Interviewer: The target is the peptidoglycan-binding protein CsiV from Gammaproteobacteria.

Target sequence: MKWLLLLALAVTPFYATALELDSPKAPAGLQMFWIAEYMEFNDIPMSIRSFKTREQASSVIPRLKEHLENIGSTVQVTQDNEGWTTLATADENRFYSIRLTSGQTETEGVYTVSARRPAKESETRLPLGFIRIEKQVFFDGPSVQEFTVLGTQSGQSEALAVVERMMTNDGWSTTRNYRSTRYFSRQEGQEHAHATAQPGEKGMGTLILISKELTK

Starting minibinder: MRRRRRRRRRRLRRLLKAIEEFFEEYARKAVKFSPEFKRYMGDIESMAKFQHKVYEMALMQREFRKLEREYR

Backbone model:
Amino acid sequence: MKWLLLLALAVTPFYATALELDSPKAPAGLQMFWIAEYMEFNDIPMSIRSFKTREQASSVIPRLKEHLENIGSTVQVTQDNEGWTTLATADENRFYSIRLTSGQTETEGVYTVSARRPAKESETRLPLGFIRIEKQVFFDGPSVQEFTVLGTQSGQSEALAVVERMMTNDGWSTTRNYRSTRYFSRQEGQEHAHATAQPGEKGMGTLILISKELTK
Amino acid sequence: MRRRRRRRRRRLRRLLKAIEEFFEEYARKAVKFSPEFKRYMGDIESMAKFQHKVYEMALMQREFRKLEREYR
Repeated sequence: MKWLLLLALAVTPFYATALELDSPKAPAGLQMFWIAEYMEFNDIPMSIRSFKTREQASSVIPRLKEHLENIGSTVQVTQDNEGWTTLATADENRFYSIRLTSGQTETEGVYTVSARRPAKESETRLPLGFIRIEKQVFFDGPSVQEFTVLGTQSGQSEALAVVERMMTNDGWSTTRNYRSTRYFSRQEGQEHAHATAQPGEKGMGTLILISKELTK
Repeated sequence: MRRRRRRRRRRLRRLLKAIEEFFEEYARKAVKFSPEFKRYMGDIESMAKFQHKVYEMALMQREFRKLEREYR
């Protein structure tokens, strides 16, 4: 069964912010720890929890499967050749997965929930000739941390100069240059950013990683 | 004054190098990963593996932020 049809249904006219990730309670008997209660990957809301247990994976998997069966109508269970078991399901609005493996003394795993669609349409305005390859946003208390990867066909010096202009136009001031990295601050030193250039894949063009730490 | 600046300058260079190394690793993964994202959405197992890679990158970012806070 292909999930493409479920993803197409998930793009009907719901605002992703109205669908906030109300992640399920932890499965019975497992203590879970948040990695991210809420983050965004390419504008898609996600939550991530990890867990550890002294039980073997084979003992835990039936409970995890039952937990997911109470969420979605079909739970897919797969195993890879590296010792990981993946359990996954979906409902109308969200996608759920649990991956786990047993180590020497304990079983560890990750429980991830994601929306099926972006929280909002992309609002990023890019310089001419740039594409956005990836964006992640983390919310860590009062700060918001963004990582963005851009691609362009121009050379590193030209690409970095364009990004510097974009940052300046957004109110950032350059505070340091170091090799292919530029450092910025804004809001009287309350916000920080870096932009680093490197060669693109197969030596073509330039990749720029932009890291921002913003106040909420 | 100058001795404090030398120690701070060495720490800054260590941080800047760590930032470059992190960016190279992160960008390489993102370039490999993002073009295949659409394919992952057509298969539940592939989407679950995608979610796990996002988790790994989130852990990398948490460790990186510890380094940034040391700079400040």

All structures and binding effects discussed here are predicted by computer rather than measured.

What does A27F+F37M, in the binder's first helix, do?

Designer: It scores about level with the parent, the best design so far, and is not kept. A27 only grazes target Q198, whereas phenylalanine reaches target L207. Position 37 trades target I44 for F41. Contacts lost elsewhere may offset the new ones.

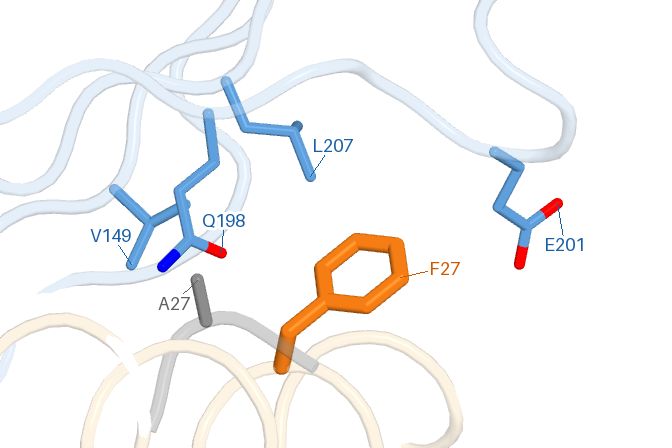
A27F near target Q198 and L207, with the old side chain gray, the new one orange and target residues blue. Only one of the repeated predictions is pictured each time, with dashes for its possible hydrogen bonds; the description keeps to bonds found in a majority of the models.

Interviewer: And A30G+R65M, one swap in each helix?

Designer: The modelled interaction gets weaker. In the parent, A30 touches target E134 and V149, and R65 hydrogen-bonds to target Q145 and S211. The variant cannot be placed reliably, but glycine may loosen the helix, and methionine cannot replace those bonds.

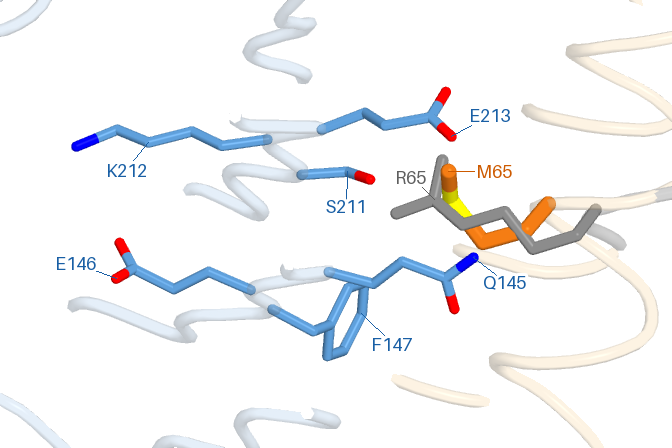
R65M near target Q145, F147 and S211.

Interviewer: What about E45L+M57R+A58L in the second helix?

Designer: It scores below the parent. E45 lies against target T78, M57 brushes target E134 and Q136, and A58 meets target F138. Leucine might crowd that ring, but the new binding geometry is uncertain.

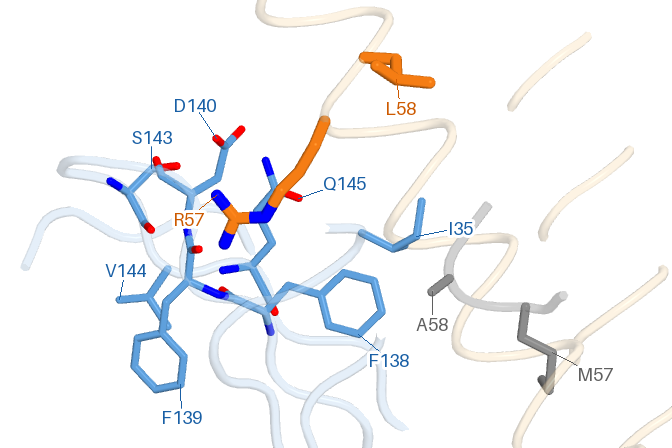
A58L and M57R overlaid on the parent's pose, near target I35, F138 and Q145.

Interviewer: How does Q61K fare?

Designer: Predicted binding hardly changes, so the parent stays. Lysine's long chain preserves glutamine's contacts with target F138 and F147 and adds a hydrogen bond to target Q145, with no net benefit.

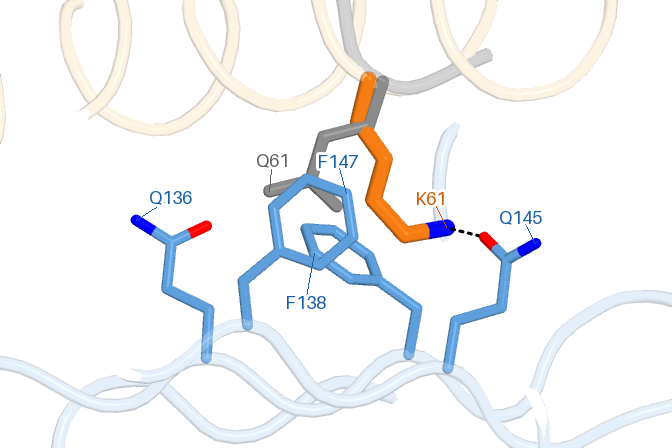
Q61K near target F138, Q145 and F147.

Interviewer: And Y26W+Y55L+R69Q?

Designer: It underperforms in silico. In the parent, Y26 hydrogen-bonds to target E134 and Q136, Y55 nestles against target I35, I48 and V110, and R69 pairs with target D140. Disturbing any of these could matter, and there is no dependable structure to show which.

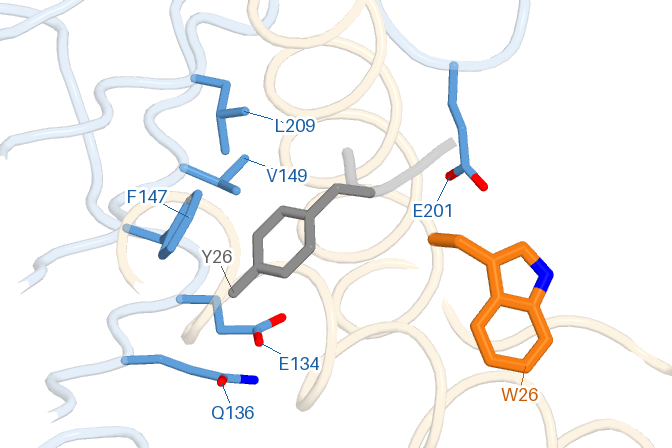
Y26W overlaid on the parent's pose, near target E134, Q136 and F147.

Interviewer: What happens with Y26K+E68G?

Designer: The pair is predicted to weaken binding, and its placement is unresolved. Lysine removes a ring that rests on target F147, V149 and L209, while glycine removes a side chain hydrogen-bonded to target H194. Either loss could be responsible.

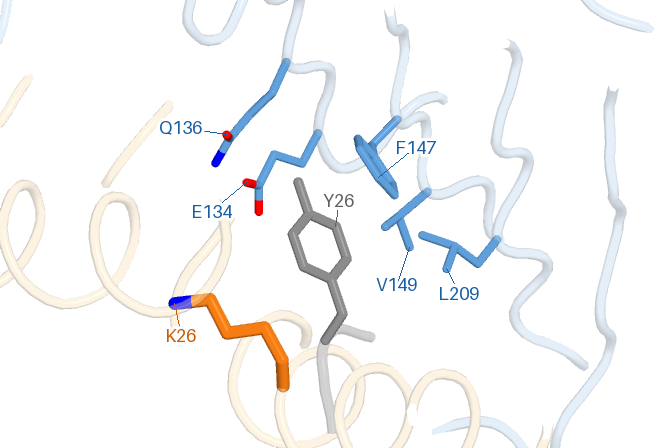
Y26K overlaid on the parent's pose, near target F147, V149 and L209.

Interviewer: And Y26W alone?

Designer: It roughly ties with the parent in silico and is set aside. Tryptophan gives up tyrosine's hydrogen bonds but still covers target F147 and L209, suggesting that the ring matters more than the hydroxyl. This points to Y55L or R69Q in the earlier triple swap.

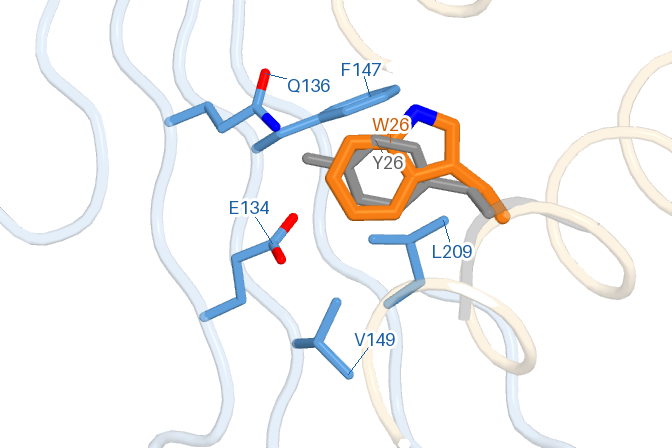
Y26W near target Q136, F147 and L209.

Interviewer: What does L16A+E24K do in the first helix?

Designer: The modelled interaction gets stronger, and this becomes the parent. L16 touches target R176, Y178 and Y183, while alanine keeps only Y178. Lysine meets target Q198 more lightly than glutamate does. Binder M41 gains target R116, but the contacts do not readily explain the improvement.

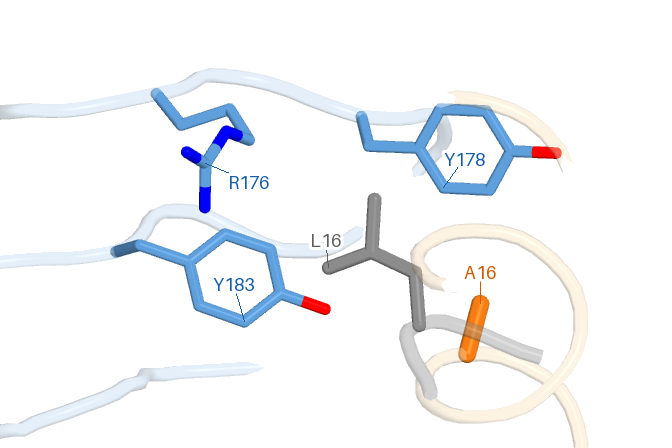
L16A near target R176, Y178 and Y183.

Interviewer: How about A30L+E45H+Q51H?

Designer: It scores above the parent and replaces it. Leucine extends position 30's contact from target E134 to F41 and Q136 as well. Position 45 stays against target T78. H51 retains glutamine's hydrogen bonds to target S97 and S114 while lying more broadly across those strands, including Y96 and V113. Fuller packing plausibly helps, though no single swap can take the credit.

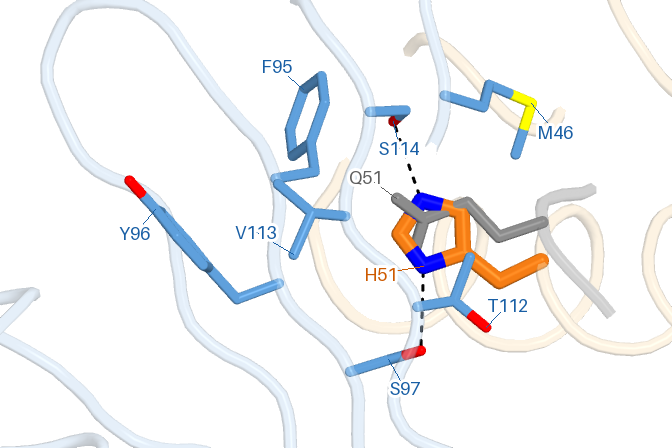
Q51H near target F95, S97, T112 and S114.

Interviewer: And K17A+E20H+K24E?

Designer: Predicted binding weakens. Position 17 loses target Y178, and position 24 loses target T196. H20 forfeits glutamate's salt bridge to target R179 and hydrogen bonds to S180 and T181, a polar patch that probably suits an acidic side chain.

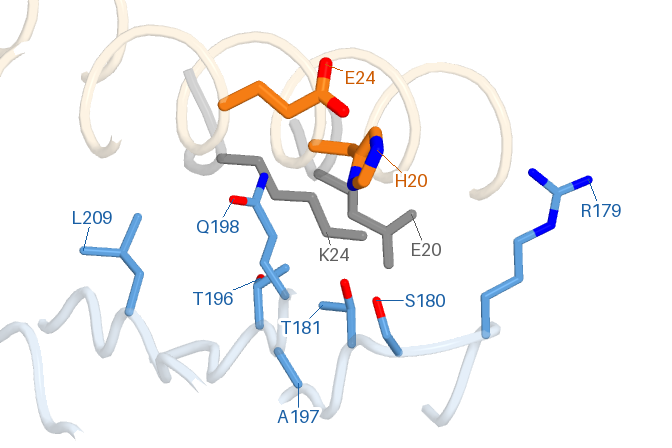
E20H and K24E near target R179, T181 and Q198.

Interviewer: What comes of Y26V+A48R?

Designer: It scores far below the parent. Arginine reaches further than alanine, hydrogen-bonding to target Q76, but valine loses tyrosine's hold on target Q136 and F147. The missing ring is a likely cost, although arginine may contribute.

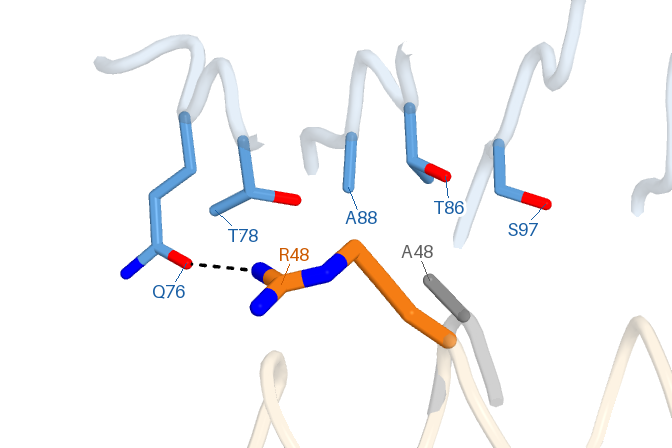
A48R near target Q76, T78, T86 and A88.

Interviewer: And R8D+F50E+H52E?

Designer: The modelled interaction gets much weaker. R8D removes a positive charge near target R176, and H52E turns a contact with target R99 into a salt bridge, both seemingly helpful. However, F50E loses target M46 and puts a charge against target F41. I suspect that hydrophobic patch tolerates it poorly.

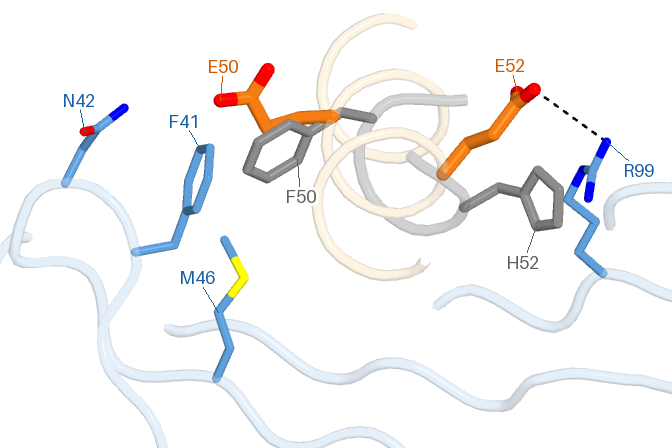
F50E and H52E near target F41, M46 and R99.

Interviewer: What about F37Y+R69I+Y71F?

Designer: It makes little computed difference, and the parent stays. Position 37 eases away from target F41 and I44, position 69 loses salt bridges to target D140 and E213, and position 71 releases target R176 and Y183. These contacts may be dispensable, or offset by new ones from binder L15 and I19.

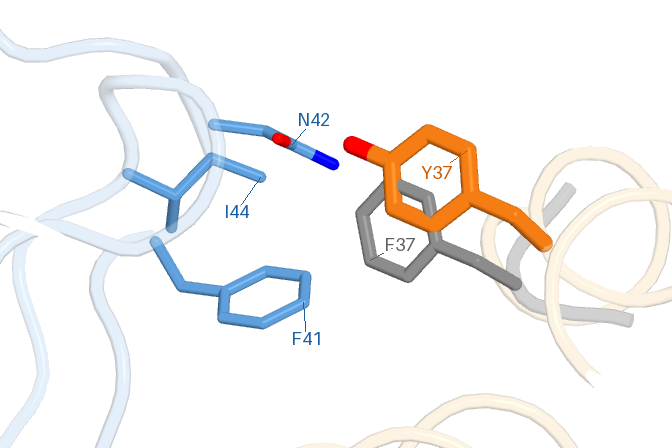
F37Y near target F41, N42 and I44.

Interviewer: How does V31L do?

Designer: It is predicted to strengthen binding and is carried forward. Both side chains only skim the target around E134 and L207, so local contacts explain little. In the other helix, binder R65 gains a salt bridge to target E213, which may contribute.

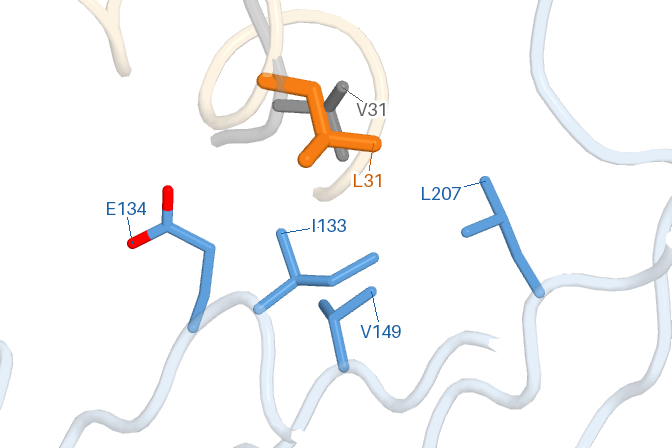
V31L near target I133, E134 and L207.

Interviewer: And A16R+A27S?

Designer: It underperforms badly in silico. Arginine keeps alanine's contact with target Y178 but brings a like charge near target R176. Serine gives up alanine's nonpolar contact with target L209. Binder E20 also loses its hydrogen bonds to target S180 and T181, so the first helix may sit less well.

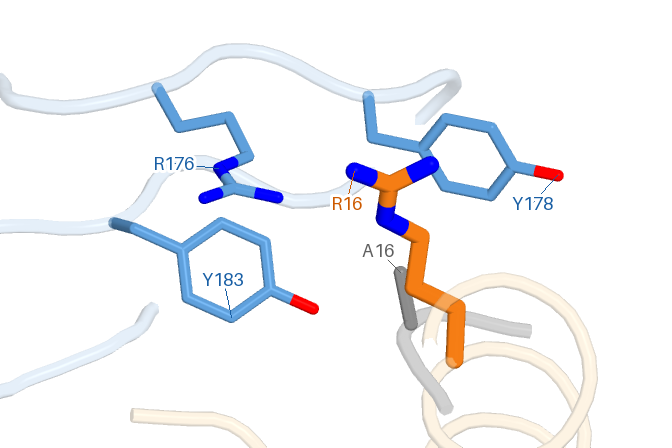
A16R near target R176, Y178 and Y183.

Interviewer: What about F23S, in the first helix?

Designer: It scores below the parent. Phenylalanine spans target H194, L209, I210 and S211, whereas serine touches only target T196. A small polar side chain probably leaves too much of this strand surface uncovered.

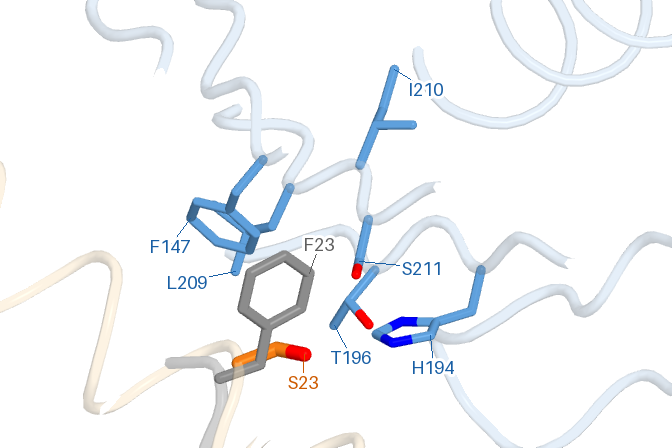
F23S near target H194, T196, L209 and S211.

Interviewer: What does A16R+Y26W give?

Designer: It scores about the same as the parent, which stays. R16 again approaches target R176, but now also rests against it and Y183. W26 loses the hydrogen bond to target Q136 while keeping F147. Arginine can therefore be tolerated, which suggests that A27S, or its pairing with A16R, causes the drop seen with A16R+A27S.

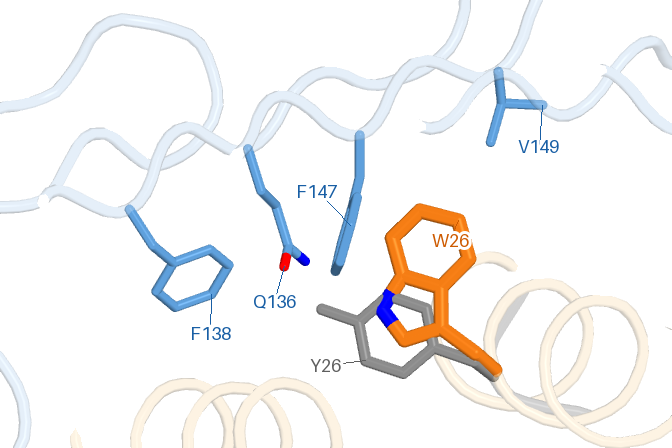
Y26W near target Q136, F147 and V149.

Interviewer: Which design comes out best overall?

Designer: The one carrying L16A+E24K+A30L+V31L+E45H+Q51H. It scores far above the starting design, and its interface is predicted with confidence.

Final sequence: MRRRRRRRRRRLRRLAKAIEEFFKEYARKLLKFSPEFKRYMGDIHSMAKFHHKVYEMALMQREFRKLEREYR

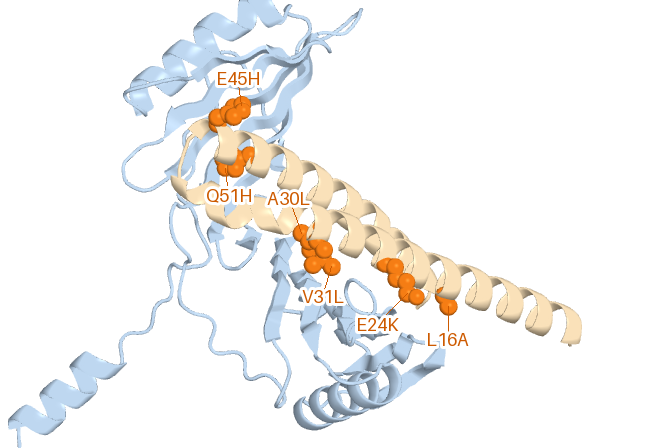
The final complex, with the target pale blue, the binder pale orange and the side chains that differ from the start as orange spheres.

Interviewer: What does this target want from a binder?

Designer: The predictions favor two helices laying nonpolar side chains across the target's strands, with polar contacts around them. In the first helix, that means a large hydrophobic residue at 23 against target H194 and L209, and an aromatic ring at 26, tyrosine or tryptophan, against target F147. Leucine is favored over valine at 31. Combined swaps suggest, less directly, glutamate at 20 for target R179, alanine rather than serine at 27, and leucine at 30.

In the second helix, the best model has F50, V54 and Y55 covering the hydrophobic surface around target F41, M46 and I48. Binder H51 hydrogen-bonds to target S97 and S114, while binder R65 and E68 make polar contacts around target Q145, H194 and E213.

The predictions argue against serine at 23. They also caution against removing the rings at 26, 50 or 55, or putting glycine at 30 or 68, though those swaps appear only alongside others. An added hydrogen bond or salt bridge does not seem to make up for lost hydrophobic packing.